# Changing a minibinder against the nicotinamide-nucleotide amidohydrolase PncC

The target is nicotinamide-nucleotide amidohydrolase PncC from Planctomycetota.

Target sequence: MNTPLYSTLPVHTLLKIRNKLRSSGHQLALAESCTSGLAAAELGRIPGISEFFCGSQVVYQTESKTAWLGIEPSGLADPDRGPVSPWASEQLALAMLTHTPRATVAAAVTGHLGPGAPPDLDGAVYLAIRLRSGVSGDLGVRLTAPPPNGSEDWENRTTRQQEAAARFLDWIAQQLP

Starting minibinder sequence: ANENEQSEHEITFIKDGKPHYLELAKNIKDGKGYTVALYDEDGDEYARYPVSDSVADALLALK

Co-folded model of the target and the binder:
């Protein structure tokens, strides 16, 4: 059996996202780091999603977070903050609201897929959601898929990317009004 | 799936003329066991059962 190219999020989760966005009238925008656009691709499976989904910015490198979304370089360089942190995910979500006037909800994800992350941070994923009303949510999770075993372990890295995107969207489905 | 679970497989079935969804999820907090959850046509959960490894294996074989 072939390994799928990317994780397929359960249809029930995608239905919940669509139904909540439709009933609330919210417009959703994403900022993605470790998921590399996979969360947006999953949303793209929803028929009619163009009515509610503004788009996603993939800000993979630390410098892209500043260059494209204006995230403060001093925070990205701060050892207590950095580009993978609750702070970074919060700032990315807020920046998406600033840069996307149509958006009423923005969510962001940063995380360590590996290999080579410090052991205490390996598989950490930080999720943030911000509504223009001021309502907010934050969640830190630890990926259960194993880290890549060396620089040529594409399979474990892909599994982790898929898990991060799935947990991000599942959490968004829960947080949406 | 909730925050303590990871979805492994989903099966669509028809109940009263509407699509429903059966989800098999692995427990990720304690690393043990599987749960089956049922969702209606709106994606809302209405039933949840722990299941044995043999039931989980049978459901995974349908992928």
């Amino acid at each position: 059996m072939n390994t799928p190219l990317y994780s397929t999020l359960p249809v029930h989760t995608l239905l919940k996202i669509r139904n909540k966005l439709r009933s609330s009238g919210h417009q959703l925008a994403l900022a993605e780091s470790c998921t590399s656009g996979l969360a947006a691709a999953e949303l793209g499976r929803i028929p009619g999603i163009s009515e509610f989904f503004c788009g996603s910015q993939v800000v993979y490198q630390t410098e892209s977070k500043t260059a494209w979304l204006g995230i403060e370089p001093s925070g990205l360089a701060d050892p207590d903050r950095g580009p993978v942190s609750p702070w970074a995910s919060e700032q990315l979500a807020l920046a998406m609201l600033t840069h996307t006037p149509r958006a009423t909800v923005a969510a962001a994800v940063t995380g360590h897929l590996g290999p080579g992350a410090p052991p205490d941070l390996d598989g950490a994923v930080y999720l943030a959601i911000r509504l223009r009303s001021g309502v907010s949510g934050d969640l830190g999770v630890r990926l259960t898929a194993p880290p890549p075993n060396g620089s040529e372990d594409w399979e474990n890295r892909t599994t982790r990317q898929q898990e991060a995107a799935a947990r991000f969207l599942d959490w968004i489905a829960q947080q949406l009004p | 799936a909730n925050e303590n679970e990871q979805s492994e497989h989903e099966i669509t079935f028809i109940k009263d003329g509407k699509p429903h969804y059966l989800e098999l999820a692995k427990n990720i907090k304690d690393g043990k066991g599987y749960t089956v959850a049922l969702y209606d046509e709106d994606g809302d959960e209405y039933a949840r059962y722990p299941v044995s490894d043999s039931v989980a294996d049978a459901l995974l074989a349908l992928k």

All structures and effects on binding described here are computed predictions, not measurements.

## Candidate 1: I28L

The I28L change is predicted to leave affinity about where it is in the starting design. Ile28, in a binder loop, rests against the target's Thr144, and leucine does the same, as suits a similar hydrophobic side chain. A new hydrogen bond from the binder's Ala1 backbone to the target's Gln174 brings no evident benefit. The starting design remains the incumbent, the best design so far, on which each new candidate is built.

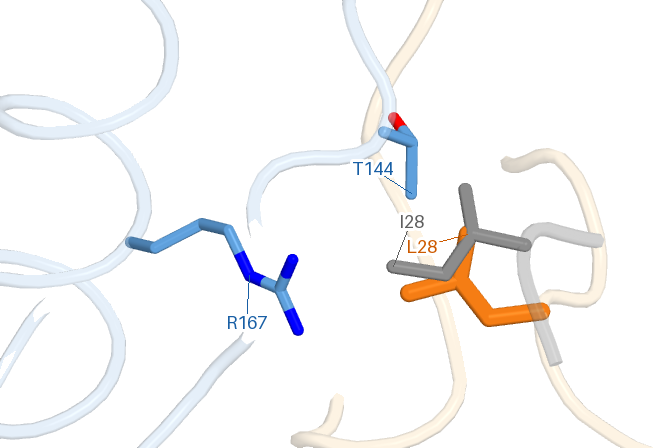
I28L beside the target's Thr144 and Arg167, with the old side chain in gray, the new one in orange and target residues in blue. Only one of the repeated predictions is pictured each time, with dashes for its possible hydrogen bonds; a bond that most other predictions lack is treated as absent in the text.

## Candidate 2: Y39T

Basically, Y39T pushes predicted binding downward. Tyr39, on the binder's third strand, lies against the target's His12. With threonine the binder cannot be placed reliably, perhaps because this short, branched side chain does not reach the histidine. Tyr39 stays.

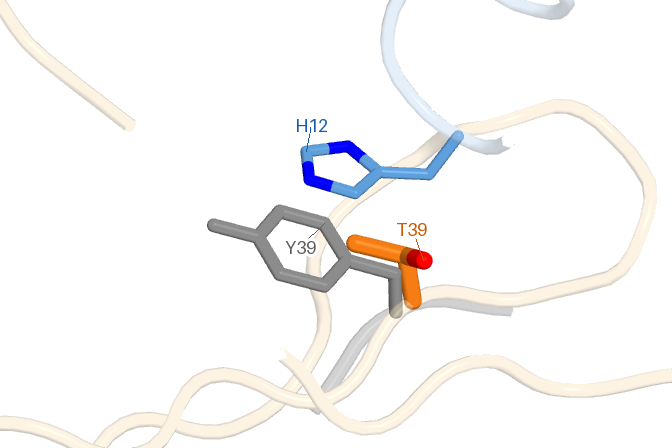
Y39T with the target's His12.

## Candidate 3: I28Y

The binder bearing I28Y is expected to stick to the target about as well as the incumbent. Tyrosine keeps the contact with the target's Thr144 and extends to its Arg167, adding both packing and a hydrogen bond. Extra contacts do not necessarily make a better design, and Ile28 is retained.

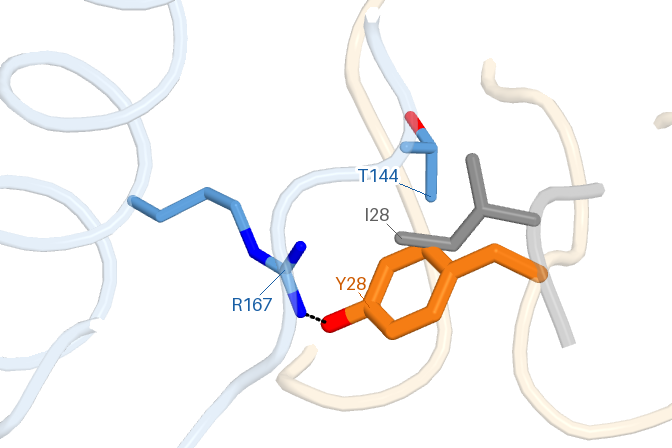
I28Y alongside the target's Thr144 and Arg167.

## Candidate 4: Y39N

The bottom line on Y39N is that modelled binding is essentially unaffected. Asparagine still touches the target's His12 and adds a hydrogen bond to it, while the binder's Ala1 backbone bonds to the target's Gln174. A ring therefore seems dispensable here, provided the side chain engages the histidine. The incumbent stands.

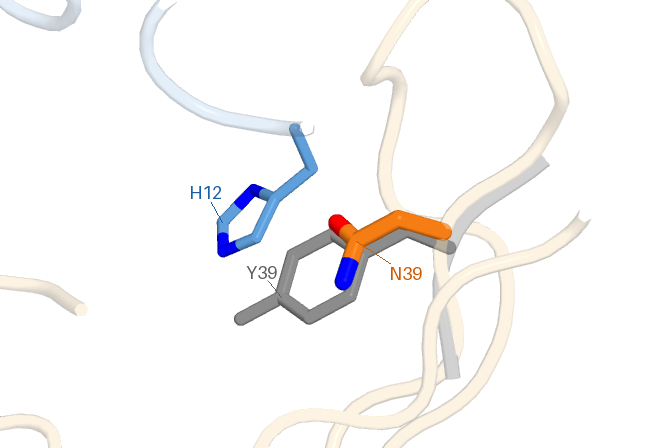
Y39N next to the target's His12.

## Candidate 5: E23K

With E23K, the binder's predicted affinity for the target falls. Glu23, on the binder's second strand, lies against the target's His12 and hydrogen-bonds to it. The lysine variant yields no trustworthy complex. Lysine reverses the charge and cannot accept a hydrogen bond, either of which could spoil the pairing, so Glu23 is kept.

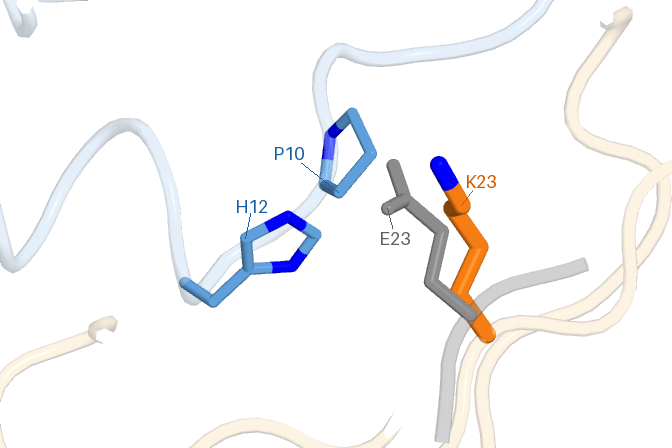
E23K with the target's Pro10 and His12.

## Candidate 6: S7R

The S7R change compromises computed affinity for the target. Ser7, on the binder's first strand, sits against the target's Pro10, whereas the arginine variant's position on the target is uncertain. A long, charged side chain may be hard to accommodate where a small serine fits. The change is dropped.

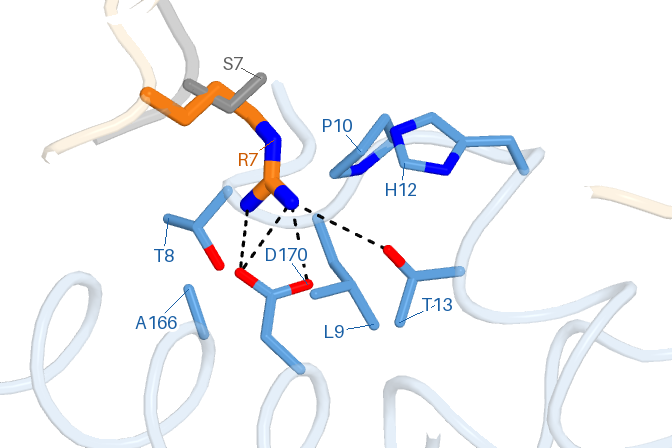
S7R among target residues including Pro10, His12, Thr13 and Asp170.

## Candidate 7: Q6K

In essence, Q6K moves predicted binding neither up nor down. Gln6, on the binder's first strand, hydrogen-bonds to the target's Thr144 and leans on its Glu163. Lysine reproduces both contacts, with no salt bridge to the glutamate. Elsewhere, the binder's Ala1 backbone bonds to the target's Gln174, but the binder's Glu23 comes near the target's Asp170, another negative charge. Gln6 remains in the incumbent.

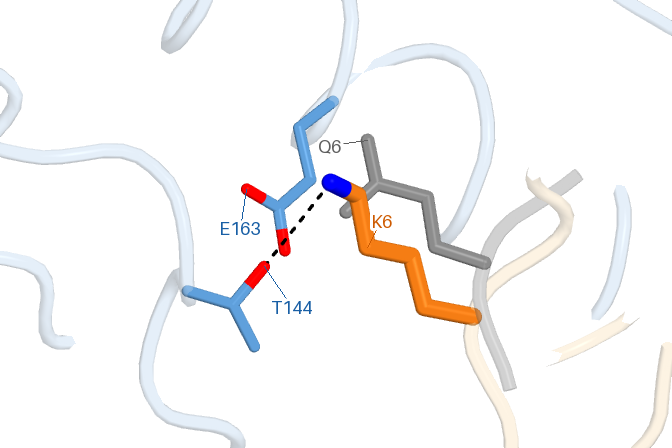
Q6K beside the target's Thr144 and Glu163.

## Candidate 8: E10V

The binder bearing E10V is predicted to hold the target less well than the incumbent. Glu10, on the binder's first strand, nestles against the target's Pro10 and Val11 and hydrogen-bonds to the backbone of its Val11 and His12. A carboxylate is well suited to accepting bonds from backbone NH groups. Valine's side chain cannot do so, which may be why no dependable binding arrangement emerges. Glu10 stays.

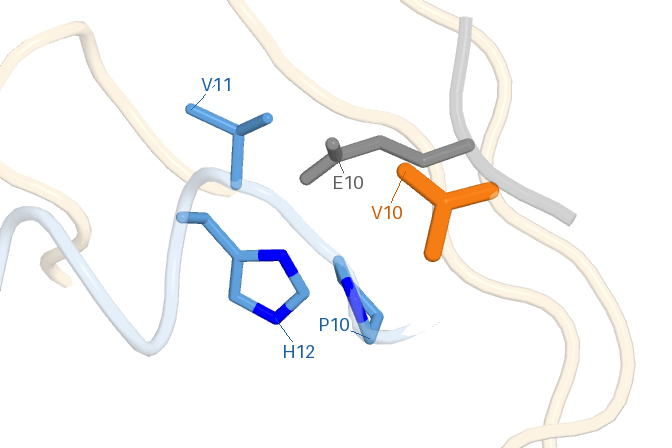
E10V with the target's Pro10, Val11 and His12.

## Candidate 9: A1L

For A1L, the bottom line is poorer predicted binding. Ala1, at the binder's N-terminus, only grazes the target's His12, Asp170 and Gln174, and the leucine variant cannot be positioned with confidence. Such faint contacts do not explain the loss. Alanine is retained.

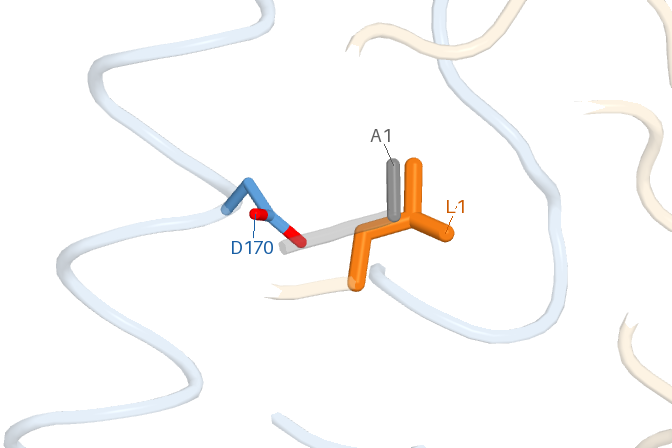
A1L near the target's Asp170.

## Candidate 10: E41D

With E41D, modelled affinity stays about where it was. Glu41, in a binder loop, just brushes the target's Leu15, and the shorter aspartate is similarly marginal beside its Leu15 and Asn19. The binder's neighbouring Asp42 gains a hydrogen bond to that asparagine, but the candidate does not displace the incumbent.

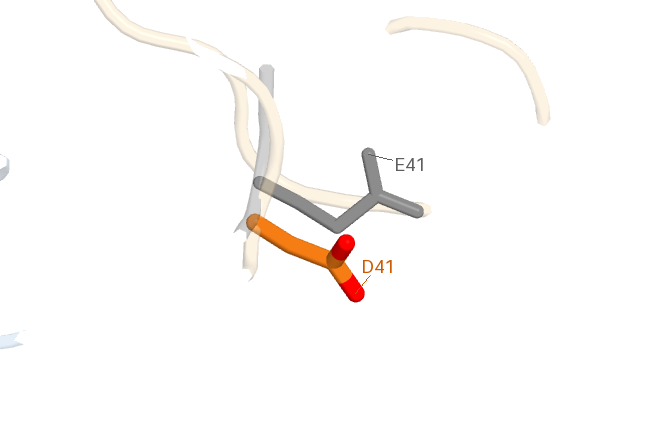
E41D, with no target residue close enough to be drawn.

## Candidate 11: E10R

The E10R change weakens predicted affinity for the target. The binder's Glu10 accepts hydrogen bonds from the backbone of the target's Val11 and His12, and the arginine variant gives no reliable complex. Arginine is long and polar but is a positively charged donor, so reach and polarity alone are apparently not enough. Glutamate is kept.

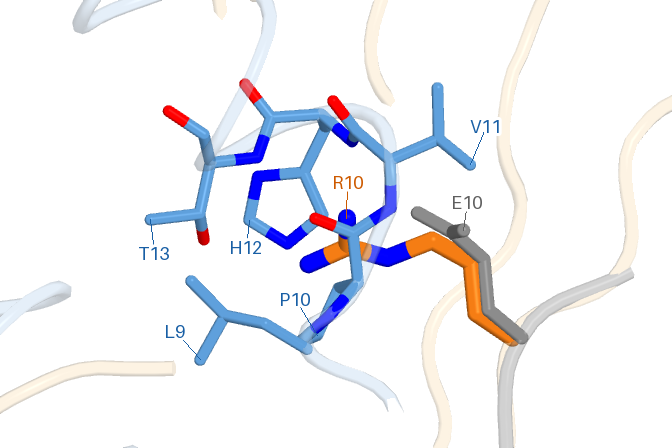
E10R laid onto the earlier design's pose, with the target's Leu9 through Thr13.

## Candidate 12: Q6I

Basically, Q6I pushes predicted binding sharply upward. Binder position 6 gives up its hydrogen bond to the target's Thr144, keeps its contact with the target's Glu163 and now also presses against its Arg167. Charged residues have hydrocarbon stems, and isoleucine plausibly fits against these better than glutamine or lysine does. Its branched shape also suits a strand.

The bond from the binder's Ala1 backbone to the target's Gln174 appears too, but it also accompanies neutral changes and is unlikely to explain the gain. The Q6I design becomes the incumbent.

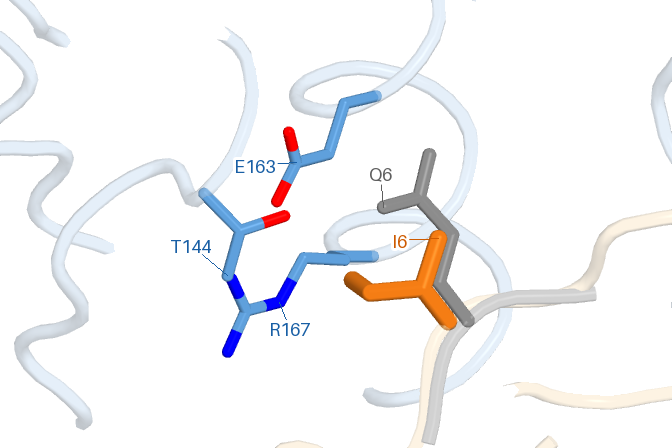
Q6I with the target's Thr144, Glu163 and Arg167.

## Candidate 13: E3I

The binder bearing E3I is expected to bind about as well as the new incumbent. Glu3, in the binder's N-terminal loop, hardly reaches the target's Leu139, Arg167 and Gln174, while isoleucine settles against that leucine. The pairing is chemically sensible, but a hydrophobic contact evidently does not pay everywhere. It is not carried forward.

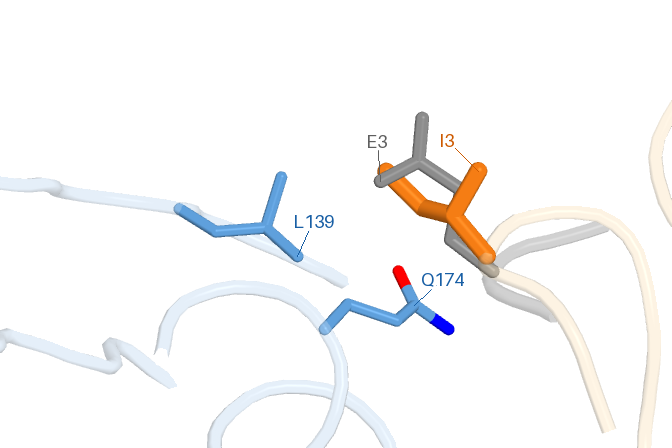
E3I near the target's Leu139 and Gln174.

## Candidate 14: Y21F

The bottom line on Y21F is greatly improved predicted binding. Tyr21, on the binder's second strand, lies across the target's Val11, His12 and Leu15, and phenylalanine covers the same residues. The binder's Asp42 also gains packing against the target's Asn19.

The two rings differ only by a hydroxyl, which makes no hydrogen bond to the target. Removing it probably avoids the cost of stripping water from a polar group on a largely hydrophobic patch. The incumbent is now Q6I/Y21F.

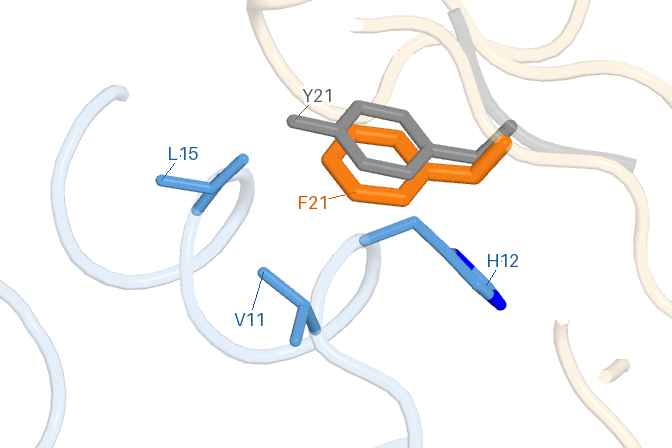
Y21F against the target's Val11, His12 and Leu15.

## Candidate 15: E10F

With E10F, computed affinity falls steeply. Phenylalanine offers a broad surface but nothing to replace the hydrogen bonds from the binder's Glu10 to the backbone of the target's Val11 and His12, and the complex becomes uncertain. Together with the valine and arginine results, this suggests that the site needs a hydrogen-bond acceptor. The incumbent is unchanged.

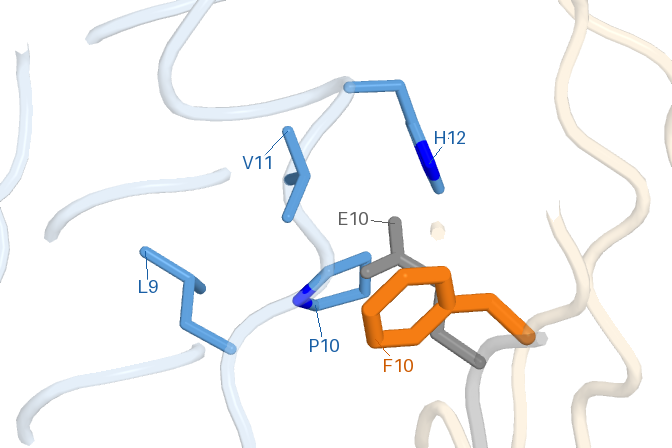
E10F beside the target's Leu9, Pro10, Val11 and His12.

## Candidate 16: D42N

The D42N change essentially spares predicted affinity. In the incumbent, the binder's loop residue Asp42 touches and hydrogen-bonds to the target's Asn19. Asparagine preserves both contacts, and its backbone adds bonds to the target's Asn19 and to the backbone of its Lys16. Neither the lost charge nor the added bonds appear decisive, and Asp42 stays.

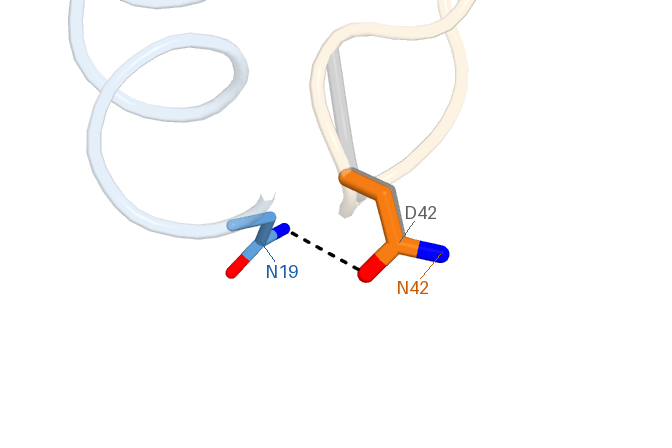
D42N with the target's Asn19.

## Candidate 17: Y39F

In effect, Y39F leaves modelled binding where it is. Phenylalanine meets the target's His12 as the binder's Tyr39 does, so the hydroxyl seems to be neither a help nor a burden. The same substitution is strongly favored at binder position 21, which shows how much its value depends on the surroundings. Tyr39 is retained.

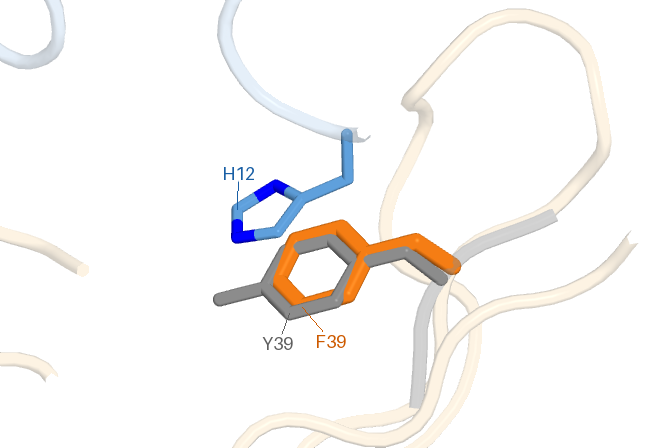
Y39F alongside the target's His12.

## Candidate 18: E23A

The binder bearing E23A is predicted to stick far less well than the incumbent. Alanine loses the glutamate's hydrogen bond to the target's His12 and scarcely contacts it. The binder's Ala1 backbone and Glu10 pick up hydrogen bonds to the histidine, but do not make up the loss. As with E23K, the likely lesson is that this particular glutamate–histidine pairing matters, and Glu23 stays.

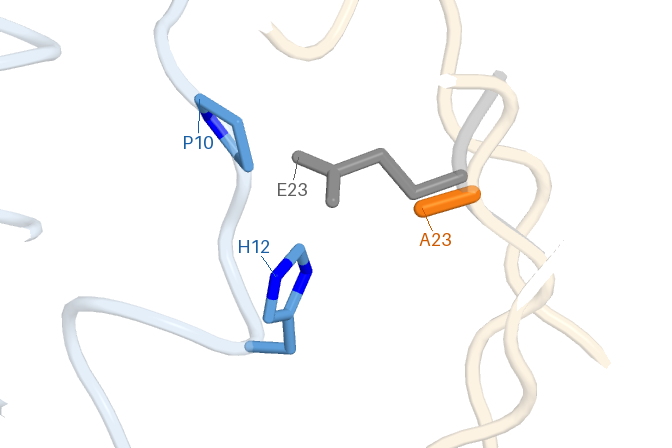
E23A near the target's Pro10 and His12.

## Candidate 19: F21L

For F21L, the upshot is much poorer predicted binding. The binder's Phe21 spans the target's Val11, His12 and Leu15, and with leucine no convincing placement is found. Since leucine is also hydrophobic, the patch probably calls for the breadth and flatness of an aromatic ring. Phe21 is kept.

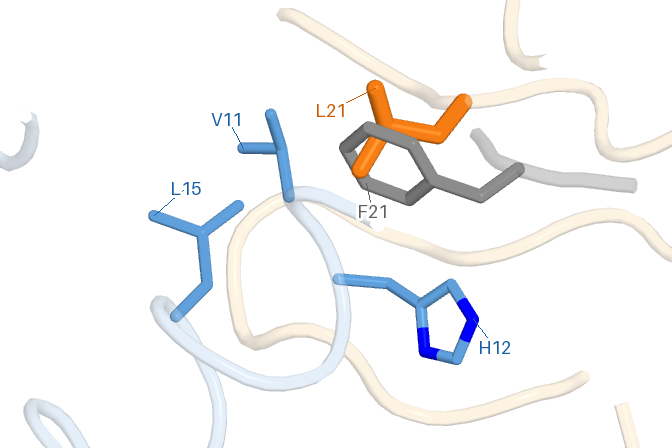
F21L with the target's Val11, His12 and Leu15.

## The resulting design: Q6I/Y21F

The best design overall carries Q6I/Y21F. It is predicted to bind far better than the starting design, and its interface is modelled with confidence.

Final sequence: ANENEISEHEITFIKDGKPHFLELAKNIKDGKGYTVALYDEDGDEYARYPVSDSVADALLALK

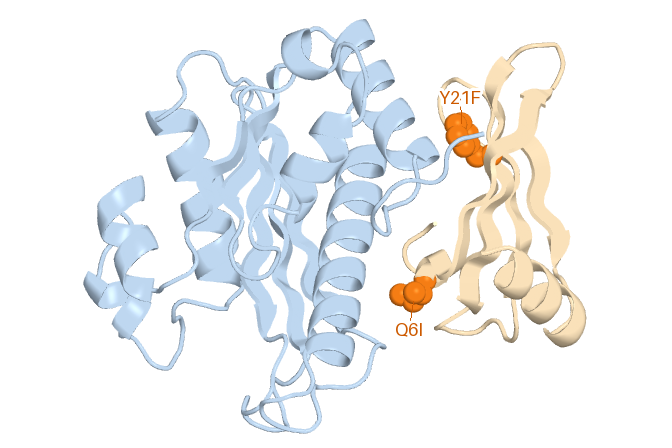
The whole final complex, with the target in pale blue, the binder in pale orange and the Q6I/Y21F side chains as orange spheres.

## What this target wants from a binder

The predictions favor a binder that surrounds the target's His12 and its neighbours. Binder position 10 does best with glutamate, which bonds to the backbone of the target's Val11 and His12, and position 23 with a glutamate that bonds to the histidine's side chain. Binder position 21 favors phenylalanine, a ring without a hydroxyl, across the target's Val11, His12 and Leu15. At a second patch, the predictions favor isoleucine at binder position 6, which in the final complex sits against the target's Thr144, Glu163 and Arg167.

The supporting positions are more forgiving. Binder position 39 accepts tyrosine, phenylalanine or asparagine against the target's His12. Position 28 takes isoleucine, leucine or tyrosine against the target's Thr144, and position 42 takes aspartate or asparagine beside the target's Asn19.

The predictions argue against replacing the binder's Glu10 or Glu23 with hydrophobic or positive residues, and against leucine at position 1 or 21, arginine at 7 and threonine at 39. They give little reward for extra hydrogen bonds at the supporting positions. They favor keeping both glutamate anchors and placing well-fitted nonpolar side chains at binder positions 6 and 21.